# Fitting an antibody Fv to a flavodoxin-like domain

The target, a flavodoxin-like domain-containing protein from Methanomicrobiales: MNLTIICASYTGTTYGIAEQIRNACGGEIIEIQSKDLLSRFVAFMARHSPGMNVRDTGSQPDNIDLSESDLVVIGTPVWGGKPVPAIRKALVALTGCRGKRAVIFATCGEKAGTTLQVLEKDLAAKGMIITGQFSLSKKEIEDGTLVAALIAKVQEEADKA

The starting Fv: VH: QVQLVQSGAEVKKPGASVKVSCKAFGYTFTNFTIHWVRQAPGQGLEWVGWIDPKNGKTNYAQKFQGRVTMTRDTSISTAYMELSRLRSDDTAVYYCARGFVNRLGLGIWGQGTMVTVSS VL: DIQMTQSPSSVSASVGDRVTIACRASESIGKYLNWYQQRPGKAPQLLIYAADVLRSGVPSRFSGSGSGTDFTLTINSLQPEDFATYYCQQSSRTPYTFGGGTKLEIK

Backbone model:
């Protein structure tokens, strides 16, 4: 069972959940980040939350080949009620993914808006099958039960041959 | 693919012991707890305990403390439950089940082992 | 130990009906509540975990709700294969106790 986890993360919240999934289920994390969006986010944070650490470790590959992957997880922060644009660009770059199953999640302050619907549409256009989806507010992440449920869903999908 | 296969039915006399085996297939045995649940004929489900195959740690329902021993052999991906000093009200189907990594239900069940205790 | 009280103990219903089964915990268990279906002669099967998350392959006519101490399982538009016994189970603290079960019978 080869699990690939694709996520964008700027404050580390989304990446932290991806790590929890990897620790429980195995697999590899592909962290998505565009330099333009990173610069805009850093400028925003300097104005509104000076001194907060920002992740700068991701990349924006032109092709993400999933032909050796059996299961895929997609995670994004919510910006303006939608997925971070770099994630949508990464989904366009997916190859070898037709007919494969995906579990999706969004991390937000309070509301995810249309984020999960946008991801579902983008992944369906690539021929993927969404088998679970999770909206994770800051409060729900602190509680931990929905993160546990997300991990259980990924394990459930990994148990399928 | 992922499955748990249990040992066959047992008939025992009061005072004896029984040891039920549960062999795991299709996943990394040491990554998940194995729970034991029993069901007397016509009755509900009763949780007996769990074992962590990685380190052998156990947790037993107080009702069974002192009479149940759960063990495992990681070289053959097999968990065991031994129940001693059997009495007629221990007659039940005994199931092994695999949980999720977190405390969220029992997703994979063995086929069950009928243990009959009669004089 | 946390006691789980299920109601009703049995219910008679027809294909197409809506059925609701209640489960109450003796103390708060958050959302650590799981639902199982057991057909005669078979092992239980997990339907719902974390109070309201459907297991893959479970039909959407099943749903769960609740948090804290009061939980429900709802089956919309009953099908012939749904006639079985249903159990709730808490997994907040050991021992991971089950409810007494609800037998769903065809009318």
């Amino acid at each position: 069972m080869n699990l690939t986890i694709i996520c964008a993360s700027y404050t580390g919240t989304t990446y932290g959940i991806a790590e929890q999934i990897r620790n429980a289920c195995g697999g590899e994390i592909i962290e998505i980040q565009s330099k333009d969006l990173l610069s805009r986010f850093v400028a925003f944070m300097a104005r509104h939350s000076p001194g907060m650490n920002v992740r700068d470790t991701g990349s924006q590959p032109d092709n993400i080949d999933l032909s050796e992957s059996d299961l895929v997880v997609i995670g994004t922060p919510v910006w303006g009620g939608k997925p971070v644009p770099a994630i949508r660009k990464a989904l366009v770059a997916l190859t070898g993914c037709r007919g494969k199953r995906a579990v999706i999640f969004a991390t937000c302050g309070e509301k995810a808006g249309t984020t999960l619907q946008v991801l579902e549409k983008d992944l369906a256009a690539k021929g993927m099958i969404i088998t679970g989806q999770f909206s994770l507010s800051k409060k729900e992440i602190e509680d931990g039960t929905l993160v546990a449920a997300l991990i259980a869903k990924v394990q459930e999908e990994a148990d399928k041959a | 693919q992922v499955q748990l296969v249990q040992s066959g039915a047992e008939v025992k006399k009061p005072g004896a012991s029984v040891k039920v085996s549960c062999k795991a297939f299709g996943y990394t045995f040491t990554n998940f707890t194995i729970h034991w649940v029993r069901q007397a004929p016509g009755q509900g489900l009763e949780w007996v305990g769990w074992i962590d195959p990685k380190n052998g740690k156990t947790n037993y329902a107080q009702k069974f403390q002192g009479r149940v021993t759960m063990t495992r052999d990681t070289s053959i991906s097999t968990a065991y439950m031994e129940l001693s000093r059997l009495r007629s009200d221990d007659t039940a189907v005994y199931y092994c089940a695999r949980g999720f990594v977190n405390r969220l239900g029992l997703g994979i069940w063995g086929q069950g082992t009928m243990v009959t205790v009669s004089s | 130990d946390i006691q789980m009280t299920q109601s009703p103990s049995s219910v008679s219903a027809s294909v197409g009906d809506r059925v609701t089964i209640a489960c109450r915990a003796s103390e708060s268990i958050g959302k650590y509540l799981n639902w199982y279906q057991q057909r005669p002669g078979k092992a239980p099967q997990l339907l719902i975990y974390a109070a309201d998350v459907l297991r893959s392959g479970v039909p959407s006519r099943f749903s769960g709700s609740g948090s804290g101490t009061d939980f429900t399982l709802t089956i919309n538009s009953l099908q012939p294969e749904d006639f079985a016994t249903y159990y709730c189970q808490q997994s907040s603290r050991t021992p991971y106790t089950f409810g007494g079960g609800t037998k769903l019978e065809i009318k």

The site is mostly helical, with small alanines (A148, A149, A152) beside charged residues (K153, E156, E157, D159). Antibody residues are labelled VH or VL, unlabelled residues are the target's, and numbering is sequential along each chain.

All structures and effects on binding are computed predictions, not measurements. Each round mutates the parent, meaning the best design so far, which is replaced only when a variant outranks it.

## The helix face beneath CDR-H3 and CDR-L2

Q: What is the expected effect of L to F at VH position 104, with R to D at VL position 55?

A: Binding is expected to diminish greatly. In the parent, VH L104 in CDR-H3 covers A148, A149 and A152, while VL R55 in CDR-L2 rests against E156. The variant cannot be placed reliably. The ring may crowd the alanines, or aspartate may repel E156.

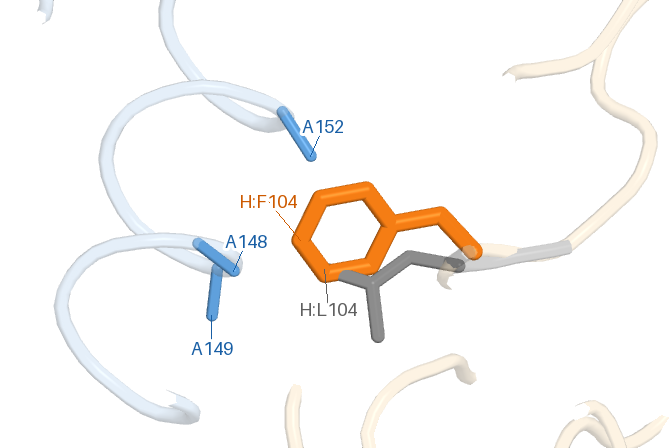
VH L to F at 104, overlaid on the parent's pose near A148, A149 and A152, with the old side chain gray, the new orange and target residues blue. Here and below, any dashes link polar atoms that lie close in one sampled model; the text follows the consensus of the predictions, so the two can differ.

Q: Is the variant with S to R at VL position 56 a worse binder than the parent?

A: Yes, it is predicted to be far worse. VL S56 in CDR-L2 hydrogen-bonds to E156 and E157, whereas arginine yields no dependable pose. Despite the acidic neighbors, a short side chain's fit probably matters more than positive charge.

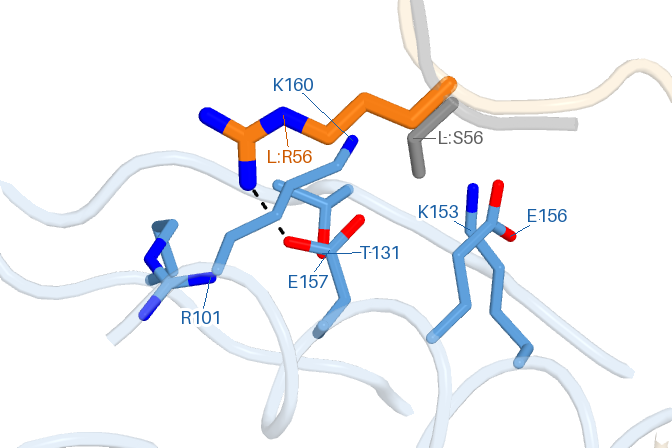
VL S to R at 56, near E156, E157 and K160.

Q: Does binding rise after Y to W at VL position 49?

A: No, predicted binding falls sharply. VL Y49, a framework residue, lies against A149, A152 and K153 and hydrogen-bonds to E156 and the K153 backbone. Tryptophan leaves the docking uncertain, plausibly because it is bulkier and lacks the hydroxyl.

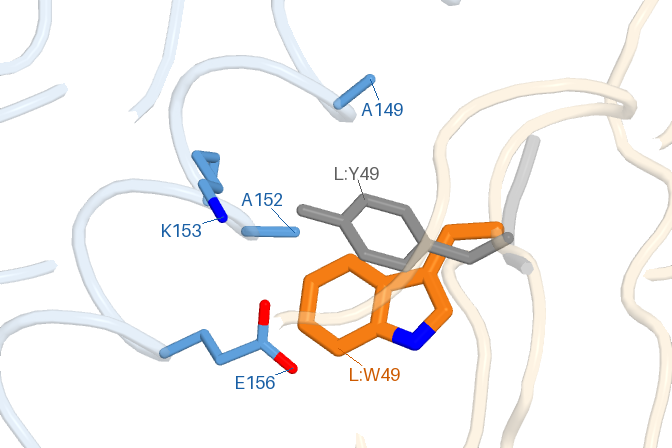
VL Y to W at 49, near A149, A152, K153 and E156.

Q: Does Y to R at VL position 49 give a tighter hold?

A: Seemingly not; the modelled grip loosens greatly, and no convincing complex emerges. Arginine can donate hydrogen bonds, but its flexible chain probably cannot replace tyrosine's flat ring against the helix.

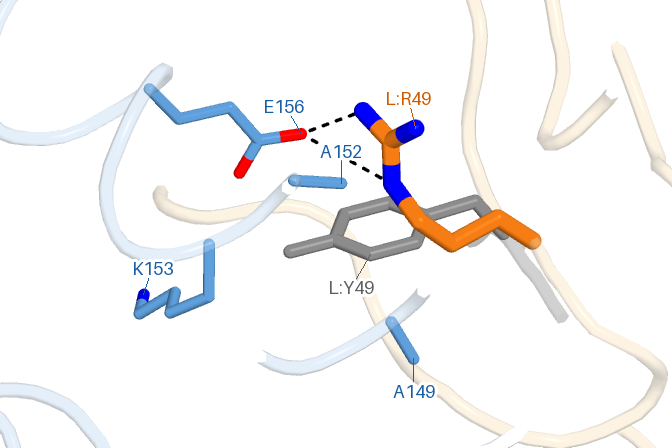
VL Y to R at 49, near A149, A152, K153 and E156.

## The VL loops

Q: What should we expect from G to S at VL position 30, with Y to R at VL position 32?

A: Enhanced binding is expected, and both CDR-L1 mutations are carried forward. VL S30 hydrogen-bonds to D143, where glycine had no lasting contact, and VL R32 settles against T145, which tyrosine only grazed. This round cannot divide the credit.

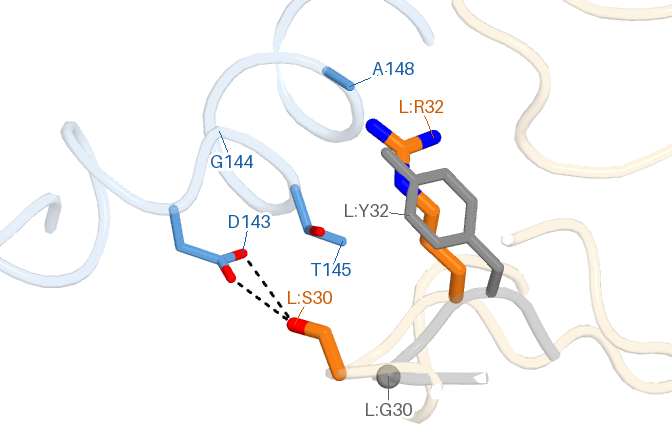
VL G to S at 30 and Y to R at 32, near D143 and T145.

Q: Does R to Y at VL position 55 make a worse binder?

A: No, predicted binding is comparable, so the parent stays. Both side chains lean on E156, suggesting that positive charge is dispensable here.

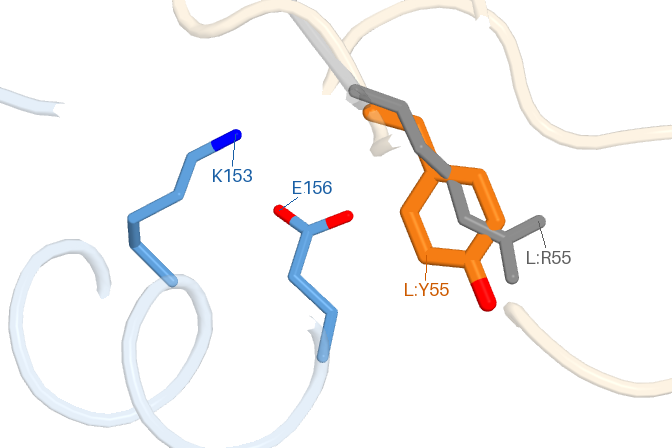
VL R to Y at 55, near K153 and E156.

Q: Does binding rise after A to R at VL position 50, with V to L at VL position 53?

A: No, computed binding falls steeply. In the parent's CDR-L2, VL A50 brushes A149 and VL V53 meets F134 on a strand. The variant has no trustworthy pose; either larger side chain might overfill the space.

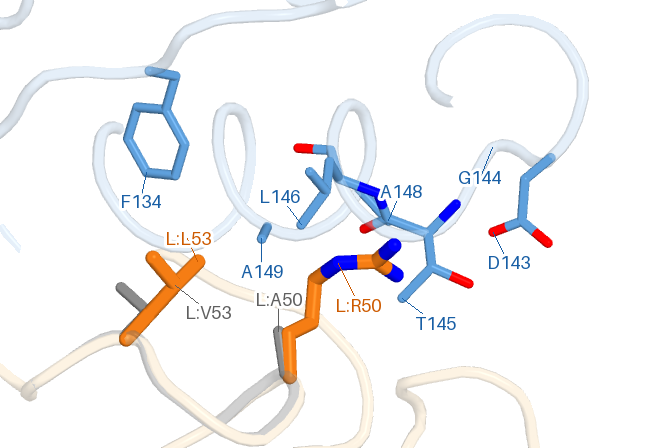
VL A to R at 50 and V to L at 53, overlaid on the parent's pose near F134 and A149.

Q: Does K to N at VL position 31 tighten the hold?

A: Seemingly not; the predicted grip is far looser. VL K31 in CDR-L1 only skims T145 and L146, yet with asparagine the Fv cannot be positioned with confidence. Such light contacts do not explain the loss.

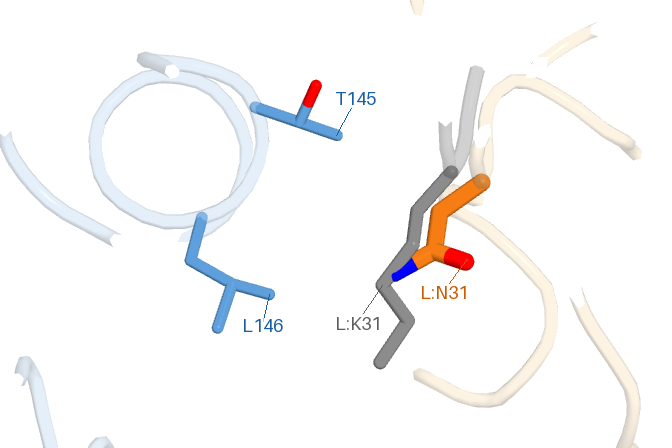
VL K to N at 31, near T145 and L146.

## The alanine patch and its polar flanks

Q: What is the expected effect of L to I at VH position 104?

A: It is expected to enhance binding, and isoleucine is kept. Leucine in this parent covers A148 and A149, while isoleucine also reaches A152. Branching nearer the backbone seems to suit this shallow, nonpolar surface.

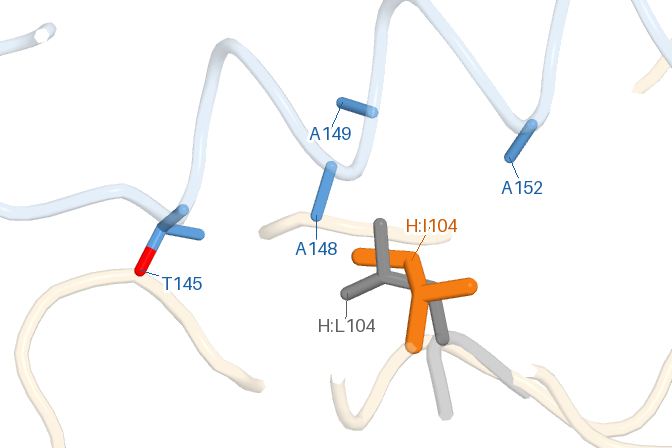
VH L to I at 104, near A148, A149 and A152.

Q: Is binding worse with R to L at VH position 98 and S to K at VL position 56?

A: Yes, far worse by prediction. The parent's VH R98 in CDR-H3 forms a salt bridge with D159, and VL S56 hydrogen-bonds to E156 and E157. The variant's placement is uncertain. Leucine cannot form that bridge, and lysine may be too long, so either could be responsible.

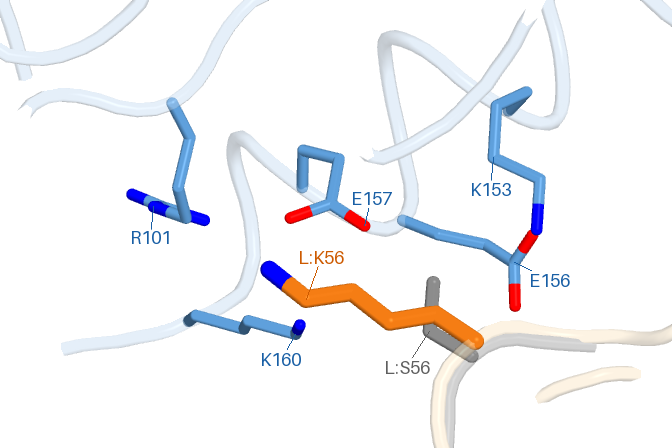
VL S to K at 56, overlaid on the parent's pose near E156, E157 and K160.

Q: Does binding rise after R to Y at VL position 32?

A: No, modelled binding drops sharply. Both residues lie against T145 and hydrogen-bond to it, tyrosine through the target's backbone. VL S30 and VL K31 gain contacts with T145, but VH I104 loses A149. Arginine thus matters in its own right, perhaps because its charge complements nearby D143.

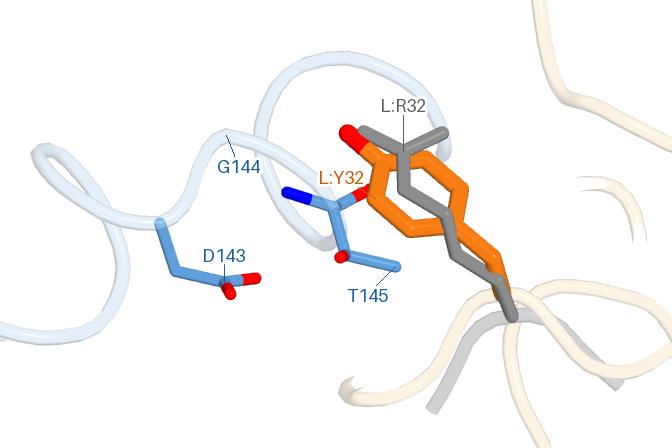
VL R to Y at 32, near D143, G144 and T145.

Q: Does N to K at VH position 102, with R to G at VH position 103, give a tighter hold?

A: Seemingly yes; predicted binding improves, and both CDR-H3 mutations join the parent. Lysine touches A148 more lightly than asparagine did, and VH position 103 has no persistent contact either way. However, VH F100 trades A152 for A24, C25 and I151. The pair may reshape the loop, giving that ring a better hydrophobic seat.

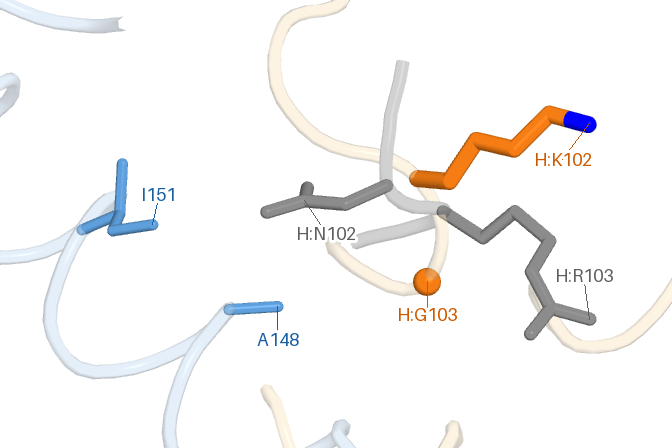
VH N to K at 102 and R to G at 103, near A148 and I151.

## Along the helix from A148 to E156

Q: What effect is expected from R to H at VL position 55?

A: Essentially none is expected, so arginine stays. Histidine still rests on E156 and adds a hydrogen bond to it, but VL S56 loses its bond to E157, possibly cancelling the gain.

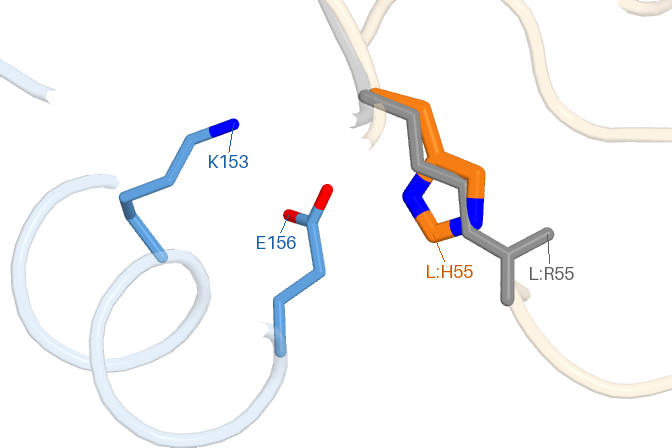
VL R to H at 55, near K153 and E156.

Q: In this parent, does Y to R at VL position 49 make binding worse?

A: Yes, it is predicted to be far worse, again without a reliable pose. The mutations accumulated elsewhere apparently cannot make up for tyrosine's packing and its hydrogen bonds to K153 and E156.

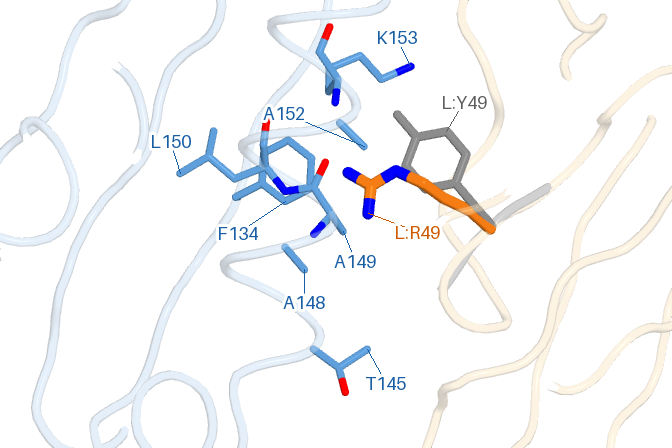
VL Y to R at 49, overlaid on the parent's pose near A149, A152 and K153.

Q: Does binding rise after I to L at VH position 104?

A: No, computed binding falls a long way. Leucine keeps A148 and A149 but misses A152, and VH F100 leaves A24, C25 and I151 for A152 and E156. Isoleucine may therefore help both directly and by steering that ring.

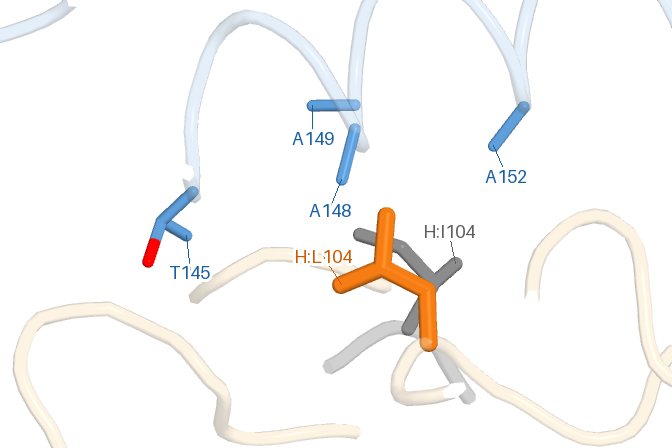
VH I to L at 104, near A148, A149 and A152.

Q: Does K to F at VH position 102 tighten the hold?

A: Seemingly not; the modelled grip stays similar, and lysine remains. Both side chains merely graze A148, suggesting that neither charge nor aromatic character counts for much here.

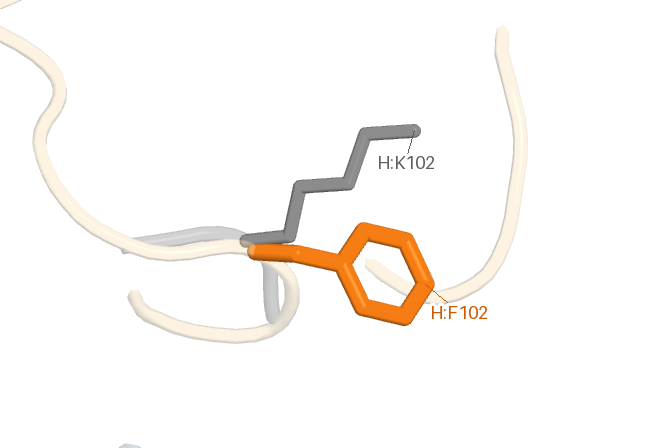
VH K to F at 102, with no target residue close enough to draw.

Q: What is the expected effect of Y to L at VL position 49, with L to V at VL position 54?

A: Much weaker binding is expected. VL L49 retains only A149 of tyrosine's partners, and VL V54 in CDR-L2 loses the backbone hydrogen bond to K153. VH F100 also slips from A24, C25 and I151 to A152 and E156. Earlier rounds make the missing tyrosine a likely cause, but the two mutations are not separated.

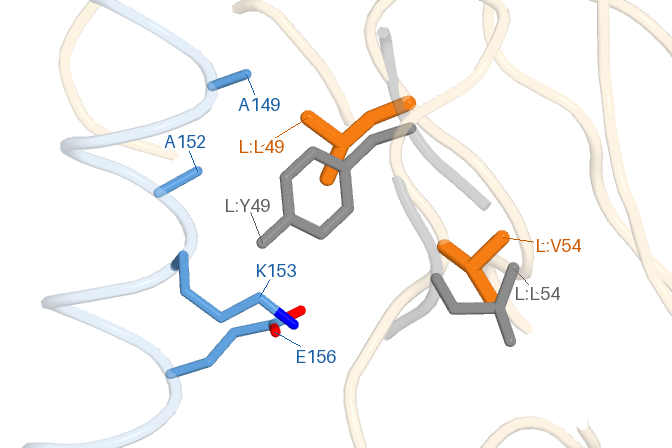
VL Y to L at 49 and L to V at 54, near A149, A152, K153 and E156.

## The whole interface

The best design overall: VH: QVQLVQSGAEVKKPGASVKVSCKAFGYTFTNFTIHWVRQAPGQGLEWVGWIDPKNGKTNYAQKFQGRVTMTRDTSISTAYMELSRLRSDDTAVYYCARGFVKGIGLGIWGQGTMVTVSS VL: DIQMTQSPSSVSASVGDRVTIACRASESISKRLNWYQQRPGKAPQLLIYAADVLRSGVPSRFSGSGSGTDFTLTINSLQPEDFATYYCQQSSRTPYTFGGGTKLEIK

It carries VH K102, VH G103, VH I104, VL S30 and VL R32. Its interface is modelled with confidence, and it is predicted to bind far better than the start.

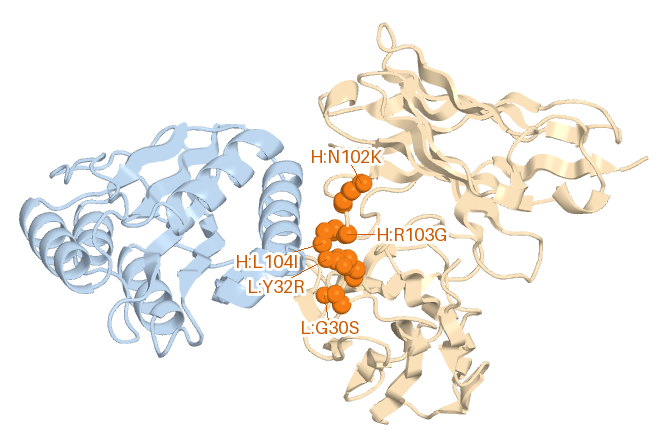
The final complex, with the target pale blue, the Fv pale orange and side chains that differ from the start as orange spheres.

The predictions favor a closely fitted hydrophobic center: isoleucine at VH position 104 over the three alanines, the VH F100 ring against A24, C25 and I151, and tyrosine at VL position 49 for both packing and hydrogen bonds. Around it they favor polar partners for the target's acids. VL S30 hydrogen-bonds to D143, VL R32 forms a salt bridge with the same residue, VH R98 pairs with D159, and the small VL S56 bonds to E156 and E157.

VL position 55 tolerates arginine, tyrosine or histidine, and VH position 102 takes lysine or phenylalanine beside VH G103. The predictions argue against replacing VL Y49, and against long basic residues at VL position 56, asparagine at VL position 31, tyrosine at VL position 32, leucine at VH position 104, and enlarging VL positions 50 and 53 together.